The target was a KipI-family sensor histidine kinase inhibitor from Dermacoccaceae, possibly a single domain of it: MILRPYADRGLLVDLPSRAGRRALLQALDGRADLEVVAGEHSVLVLAPPGRRATVAEELRALDLTRPVAADGAREHTIAVTYDGADLAVVAAVWGCSPEAVADRHASISWTVEFLGFTPGFGYLVTDQELPQMPRRDSPRTRIPAGSVALAAHYCGIYPQATPGGWQLIGHTDATLFDPGADDPALLHPGDTVRFSPSWP

The starting design was an 88-residue minibinder: SFTYSFFASDLSDFDLSDFTFSGFDLSAFGPDFTLDPFFSDSTERDEDGRPTGTAYVFSEDGEIEAQVTLTIEEIEELHFLLALRFRR

Predicted structure:
């Protein structure tokens, strides 16, 4: 674990393993006094004013080698229509038909590794070996809310319309983020997601 | 010991111009720019051997305003700052 000061009250936590980052996010889940922003390689932790040095010592004291505890992780089934504009690109990369892309993607139990990018955007991962998915050569300027996409080893669902270069495989009507709800994000780290094909 | 990267006065209410990346001036893009979803997928390196990637800077209307090469670390820090801005 490498800790770097960031701005007035931030700590950048560098954790090279996915398991270590997941363990950190779970250890911090009950800390209402901290603001935590996860990334692919690191985690940003914002301490209360004047508490950065104390929080840094608390982070160094964590045992991140323990197995990730299942502590209320949810299972989601998300209906998806596999009508994405990039299905043929994904099919070529996977070496199969677009229909087989849909079947394989729907057969996977995806795990929410972390949330990032925009509120409610989950970076979904699998233990299955999949070919690395390249980004589009030219990103789209507007991707509709509910778009289901692949890039690298991730699956993601766009909670709202944004630009982006991930390969689009389908769409869902599921609400990923509702700012009016007590728990605004549908997905939380450690949750599982299975996609259920729906047809027009 | 810790290595300093950046300083700002208050992460609860900040302007992205408070943050400086080597060779890149965020203030040129205004307060409403955005990036595409982050992940590391590049084998490219800078002159010091650090891994780099391409960040696409989008206007409020969704137009690409710039394509910049940054280290993967710098791109991740930008995504943290944008996530904090969305929460504010």
């Amino acid at each position: 674990m490498i800790l770097r000061p960031y701005a007035d009250r931030g700590l950048l936590v560098d954790l090279p393993s996915r398991a270590g980052r997941r363990a950190l996010l779970q250890a911090l889940d009950g800390r209402a006094d901290l603001e935590v922003v996860a990334g692919e390689h690191s985690v940003l932790v914002l301490a209360p004013p004047g508490r950065r040095a104390t929080v840094a010592e608390e982070l160094r004291a964590l045992d991140l080698t323990r197995p990730v505890a299942a502590d209320g992780a949810r299972e989601h089934t998300i209906a998806v229509t596999y009508d994405g504009a990039d299905l043929a690109v994904v099919a070529a990369v996977w070496g199969c038909s677009p229909e087989a892309v849909a079947d394989r993607h729907a057969s996977i139990s995806w795990t929410v590794e972390f949330l990032g990018f925009t509120p409610g955007f989950g970076y979904l991962v699998t233990d299955q070996e999949l070919p690395q998915m390249p980004r589009r050569d030219s990103p789209r300027t507007r991707i509709p809310a509910g778009s289901v996409a692949l890039a690298a080893h991730y699956c993601g669902i766009y909670p709202q319309a944004t630009p982006g270069g991930w390969q689009l495989i389908g769409h869902t009507d599921a609400t990923l983020f509702d700012p009016g709800a007590d728990d605004p994000a549908l997905l939380h780290p450690g949750d599982t997601v299975r996609f259920s094909p729906s047809w027009p | 010991s810790f290595t300093y990267s950046f300083f700002a006065s208050d992460l609860s209410d900040f302007d992205l111009s408070d943050f400086t990346f080597s060779g890149f001036d965020l203030s040129a893009f205004g307060p409403d720019f955005t990036l595409d979803p982050f992940f590391s997928d590049s084998t490219e390196r800078d002159e010091d051997g650090r891994p780099t990637g391409t960040a696409y800077v989008f206007s409020e209307d969704g137009e690409i305003e710039a394509q910049v090469t940054l280290t993967i670390e710098e791109i991740e820090e930008l995504h943290f700052l944008l996530a904090l801005r969305f929460r504010r």

On one side of the site, the binder's helix lay against the target's strand residues Y6, L12, V37 and L44 and its G39–S42 loop. On the other, a binder loop and strand met target F117, R135, P139 and P163–W166. All structures and binding outcomes here were computed, not measured. Each variant was built on and compared with the current lead, initially the starting design.

The first variant changed I to L at position 72 and E to T at position 76, both in the helix, and gave a large predicted loss. Binder I72 had only grazed target H41, whereas E76 had hydrogen-bonded to the target's E40–S42 backbone and S42 side chain. No reliable pose emerged, plausibly because threonine is too short and lacks the carboxylate to hold that loop.

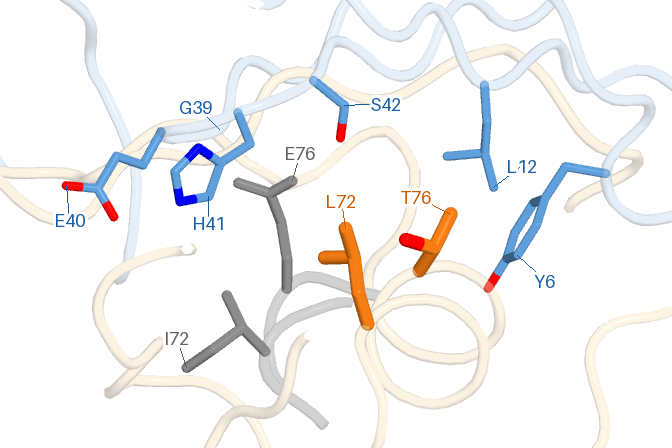
E to T at 76 and I to L at 72, overlaid on the earlier pose near target G39–S42, with old side chains gray, new ones orange and target residues blue. Each close-up shows one of several predicted models, with close polar atoms joined by dashes; the discussion ignores those that don't recur across predictions.

Next came two loop mutations, L to K at position 35 and D to G at position 36. The predicted effect was strongly negative, and the binder could not be placed with confidence. Its L35 had merely brushed target F117, but D36 had formed a salt bridge with target R135, making the lost carboxylate the likelier cause.

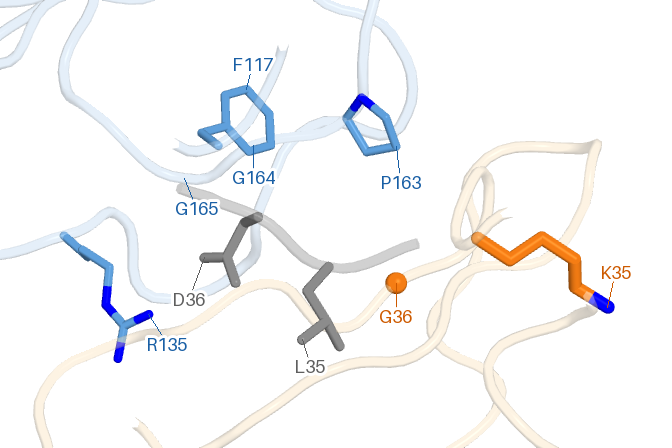
D to G at 36 and L to K at 35, overlaid on the earlier pose beside target F117, R135 and P163–G165.

With D to N at position 36 and R to W at position 87, the variant ranked far worse. Binder R87, in the helix, had paired with target E35 and hydrogen-bonded to the target's V36 backbone. Each mutation removed a charge from a salt bridge, and without a dependable pose their effects could not be separated.

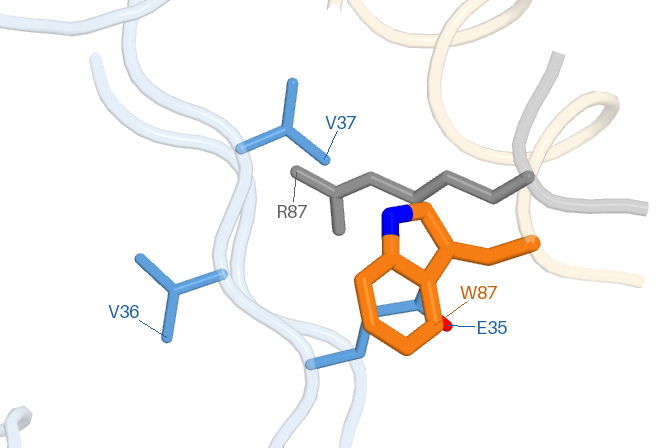
R to W at 87, overlaid on the earlier pose beside target E35, V36 and V37.

Changing Y to W at strand position 56 and F to N at helix position 86 gave a predicted gain. The binder's tyrosine had rested on target P139, and the broader indole also reached R135 and G165. Binder D36 gained a hydrogen bond to the G165 backbone, while N86 gave up phenylalanine's packing on target T118 and P119. The wider coverage by W56 may have helped, though it was not tested alone. This variant became the current lead.

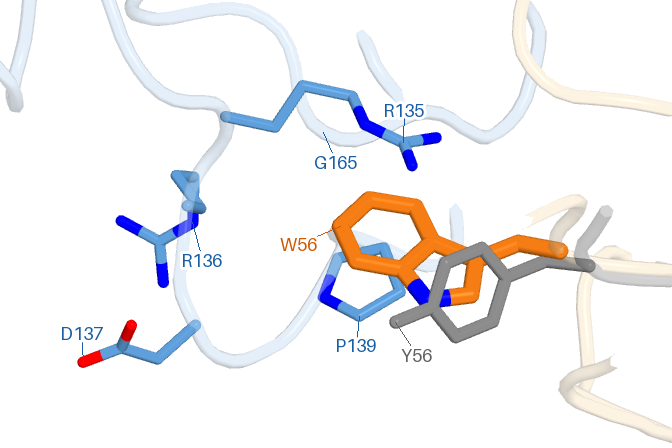
Y to W at 56, with target R135–D137, P139 and G165.

Predicted affinity decreased sharply with P to V at position 37 and I to V at position 64, both in loops. Binder P37 had nestled among target F117, F121, Y158 and W166, with a backbone hydrogen bond to Y123, while I64 had touched only target P139. No trustworthy pose was obtained. Proline's compact ring and restricted backbone probably suited this aromatic pocket better than branched valine.

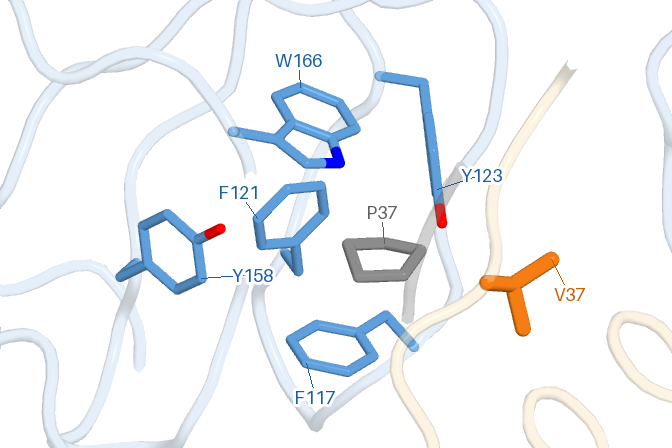
P to V at 37, with target F117, F121, Y123, Y158 and W166.

A variant with I to Q at position 64 and F to H at helix position 80 ranked better and became the current lead. Binder Q64 left target P139. H80 kept phenylalanine's packing on target V37, A38 and L44 but no longer lay against L12, G39 or V43. Binder A83 and R87 settled onto V37, and N86 hydrogen-bonded to the target's F117 backbone, although R87 lost its salt bridge. The smaller ring may have let the helix seat differently, but neither mutation was isolated.

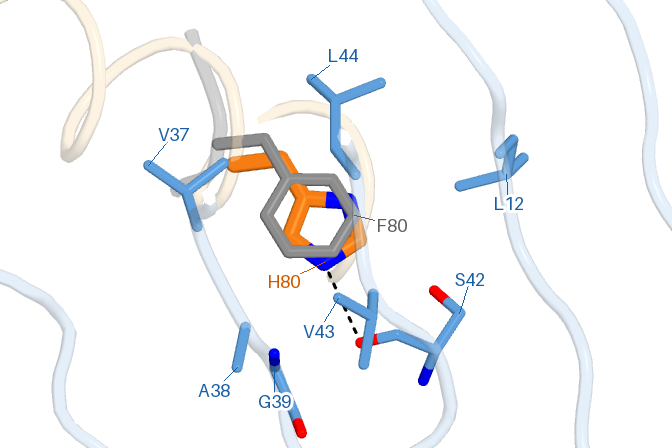
F to H at 80, with target L12, V37–G39 and S42–L44.

Mutating F to M at strand position 58 and G to N at loop position 62 produced a predicted loss. Binder M58 still met target P139 and P163 but not G164, and N62 lost glycine's marginal contact with target T141 and P163. Binder W56 also slipped off target G165. A flat ring may cover these prolines and glycines better than a flexible chain.

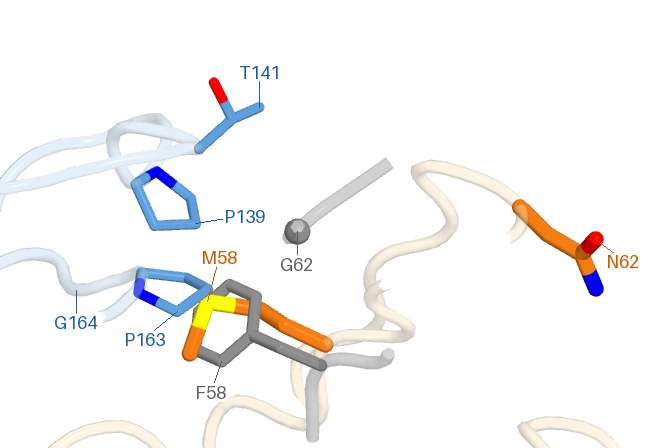
F to M at 58 and G to N at 62, with target P139, T141, P163 and G164.

For E to A at loop position 63 with E to D at position 76, the predicted effect was negative. Binder E63 had scarcely reached target T141, and alanine made no lasting contact. D76 still hydrogen-bonded to the target's E40–S42 loop, so local contacts did not explain the result. Elsewhere, hydrogen bonds from binder S12 to target R9 and from binder D36 to target W166 disappeared.

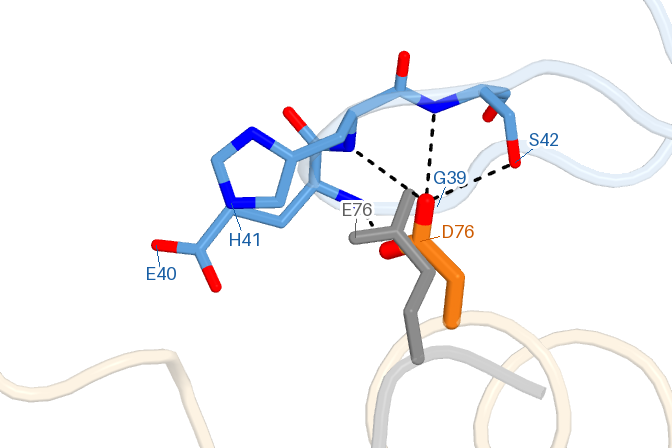
E to D at 76, with target G39–S42.

The loop mutations F to Y at position 6 and D to F at position 36 decreased predicted affinity greatly. Either ring at binder position 6 only skimmed target Y6. Binder F36 lay against target P163–W166 but could not make aspartate's hydrogen bonds to G165 and W166, and binder W56 and F58 lost some packing. Bulk apparently could not substitute for the small polar group.

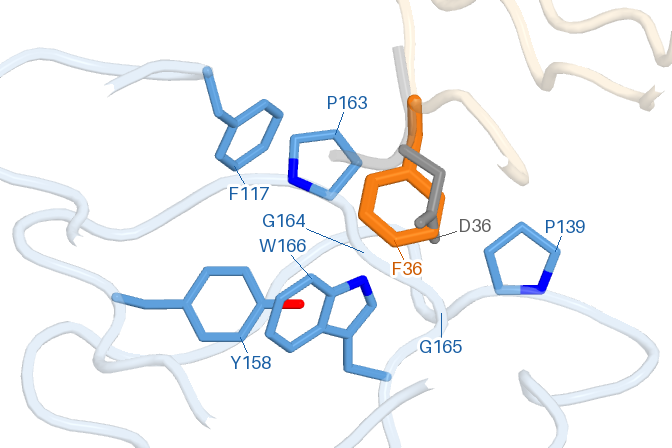
D to F at 36, with target F117, P139, Y158 and P163–W166.

Combining E to L at position 76 with R to F at position 88 ranked far worse. Binder L76 packed on target V37 and L44 instead of hydrogen-bonding to the H41–S42 loop, and the terminal F88 lost arginine's salt bridge to target E35. The pose shifted, pulling binder L11 off target Y6 and A7.

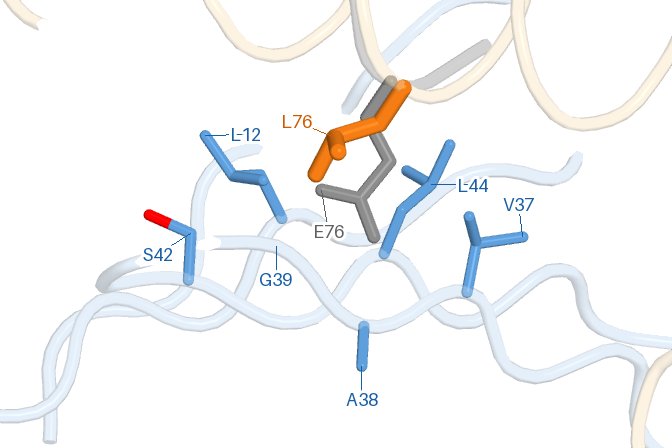
E to L at 76, with the old binder overlaid on the new pose near target L12, V37–G39, S42 and L44.

The next variant changed H to F at position 80 and N to F at position 86, and predicted affinity decreased. Binder F80 regained target L12, G39 and V43, but A83 left V37. F86 packed on target P119 in place of asparagine's hydrogen bond to the F117 backbone. This suggested that at least one of these helix positions preferred the smaller polar residue.

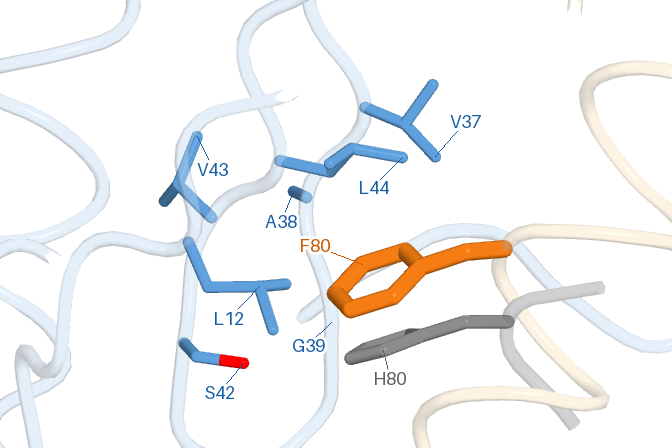
H to F at 80, with target L12, V37–G39 and S42–L44.

Pairing G to S at position 62 with E to L at position 76 brought a large predicted loss. Binder S62 made no stable contact, and L76 again traded the loop hydrogen bonds for packing, here on target V37, G39 and L44. The pose moved once more. Its recurrence with a different partner mutation implicated the leucine, which cannot hydrogen-bond through its side chain.

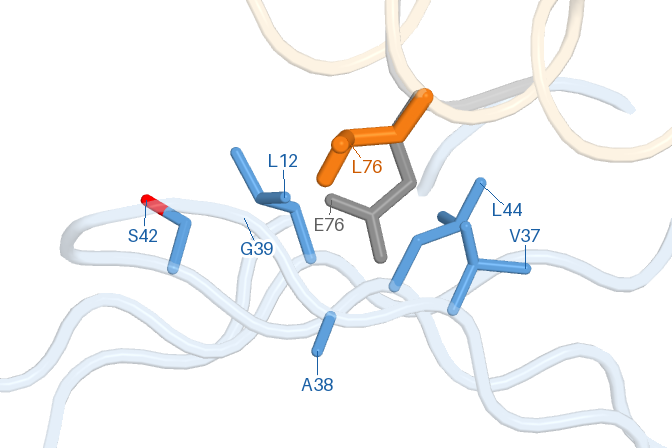
E to L at 76, with target L12, V37–G39, S42 and L44 and the old binder superposed on the new pose.

With S to N at loop position 9 and D to E at position 36, the design ranked worse. Binder N9 gained a backbone hydrogen bond to target D8. E36 kept the bond to the target's G165 backbone and formed a salt bridge with R135, but lost the bond to W166, while binder W56 and F58 left target G165 and G164. Retaining the charge may have limited the damage, with the extra length disturbing nearby packing.

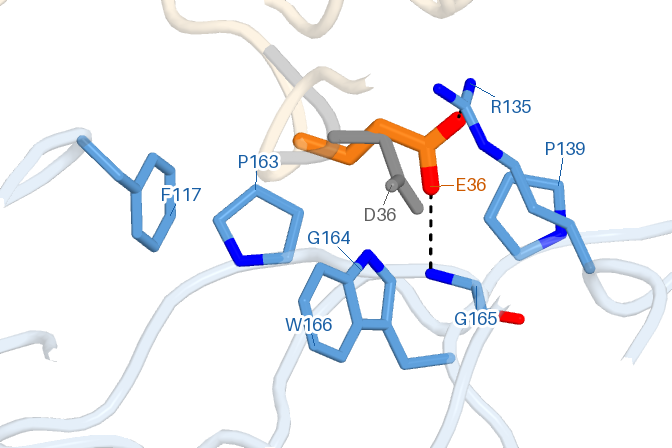
D to E at 36, with target F117, R135, P139 and P163–W166.

Two strand mutations, T to D at position 54 and V to I at position 57, had a positive predicted effect, and the variant became the current lead. Binder D54 kept threonine's backbone hydrogen bond to target R135, and position 57 had no persistent target contact before or after. The contacts offered no clear explanation, although a negative charge near R135 could be favorable.

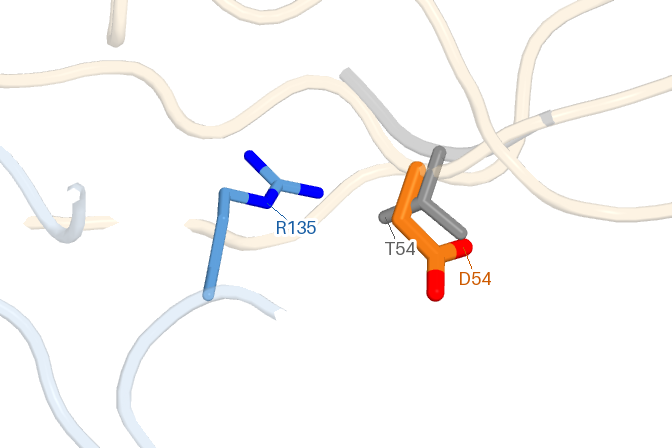
T to D at 54, with target R135.

Changing S to R at position 1 and E to H at position 76 gave a large predicted loss. The binder's N-terminal serine had lightly touched target I2, R4 and D14, contacts that arginine did not keep. Binder H76 packed on target H41 but made none of glutamate's hydrogen bonds, again suggesting that this loop favored a carboxylate.

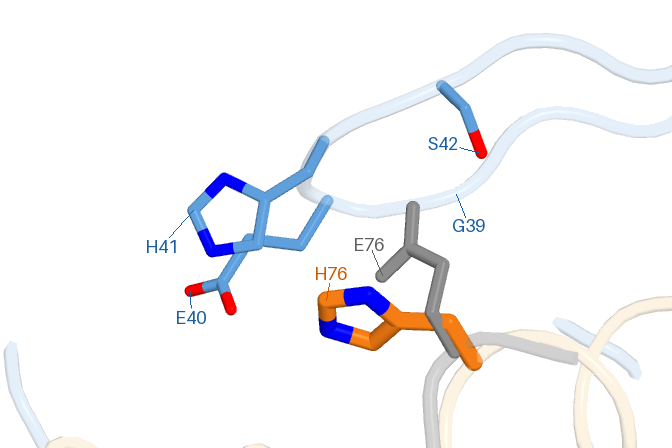
E to H at 76, with target G39–S42.

The best design carried T to D at 54, Y to W at 56, V to I at 57, I to Q at 64, F to H at 80 and F to N at 86. It ranked far better than the start in predicted binding, with a confidently modelled interface: SFTYSFFASDLSDFDLSDFTFSGFDLSAFGPDFTLDPFFSDSTERDEDGRPTGDAWIFSEDGEQEAQVTLTIEEIEELHHLLALRNRR

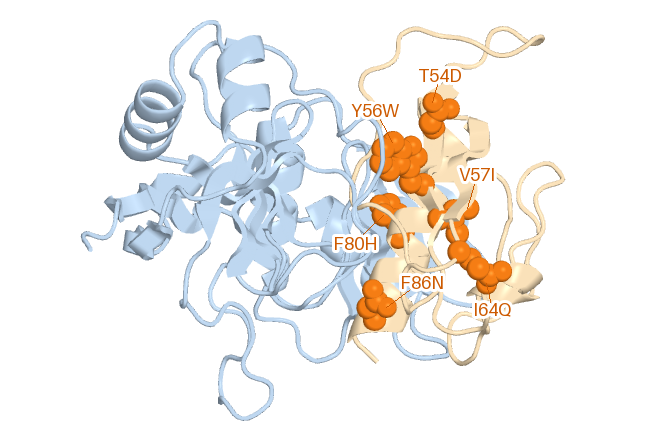
The final complex, with the target pale blue, the binder pale orange and side chains that differ from the start as orange spheres.

The predictions favored a binder with two acidic anchors, though every mutation was tested as part of a pair. These were glutamate at 76, hydrogen-bonded to the target's E40–S42 loop, and aspartate at 36, beside target R135 and G165. Between them, the models favored proline at binder position 37 in the target's aromatic pocket, and they preferred tryptophan at 56 and phenylalanine at 58 over target P139 and G164–G165. Along the binder's helix, they leaned toward histidine at 80 and asparagine at 86, both hydrogen-bonded to target backbone in the final model, over a pair of phenylalanines. Above all, they argued against replacing either anchor: variants that changed its length but kept its charge ranked worse, and those that removed the charge ranked far worse, even when hydrophobic packing took its place.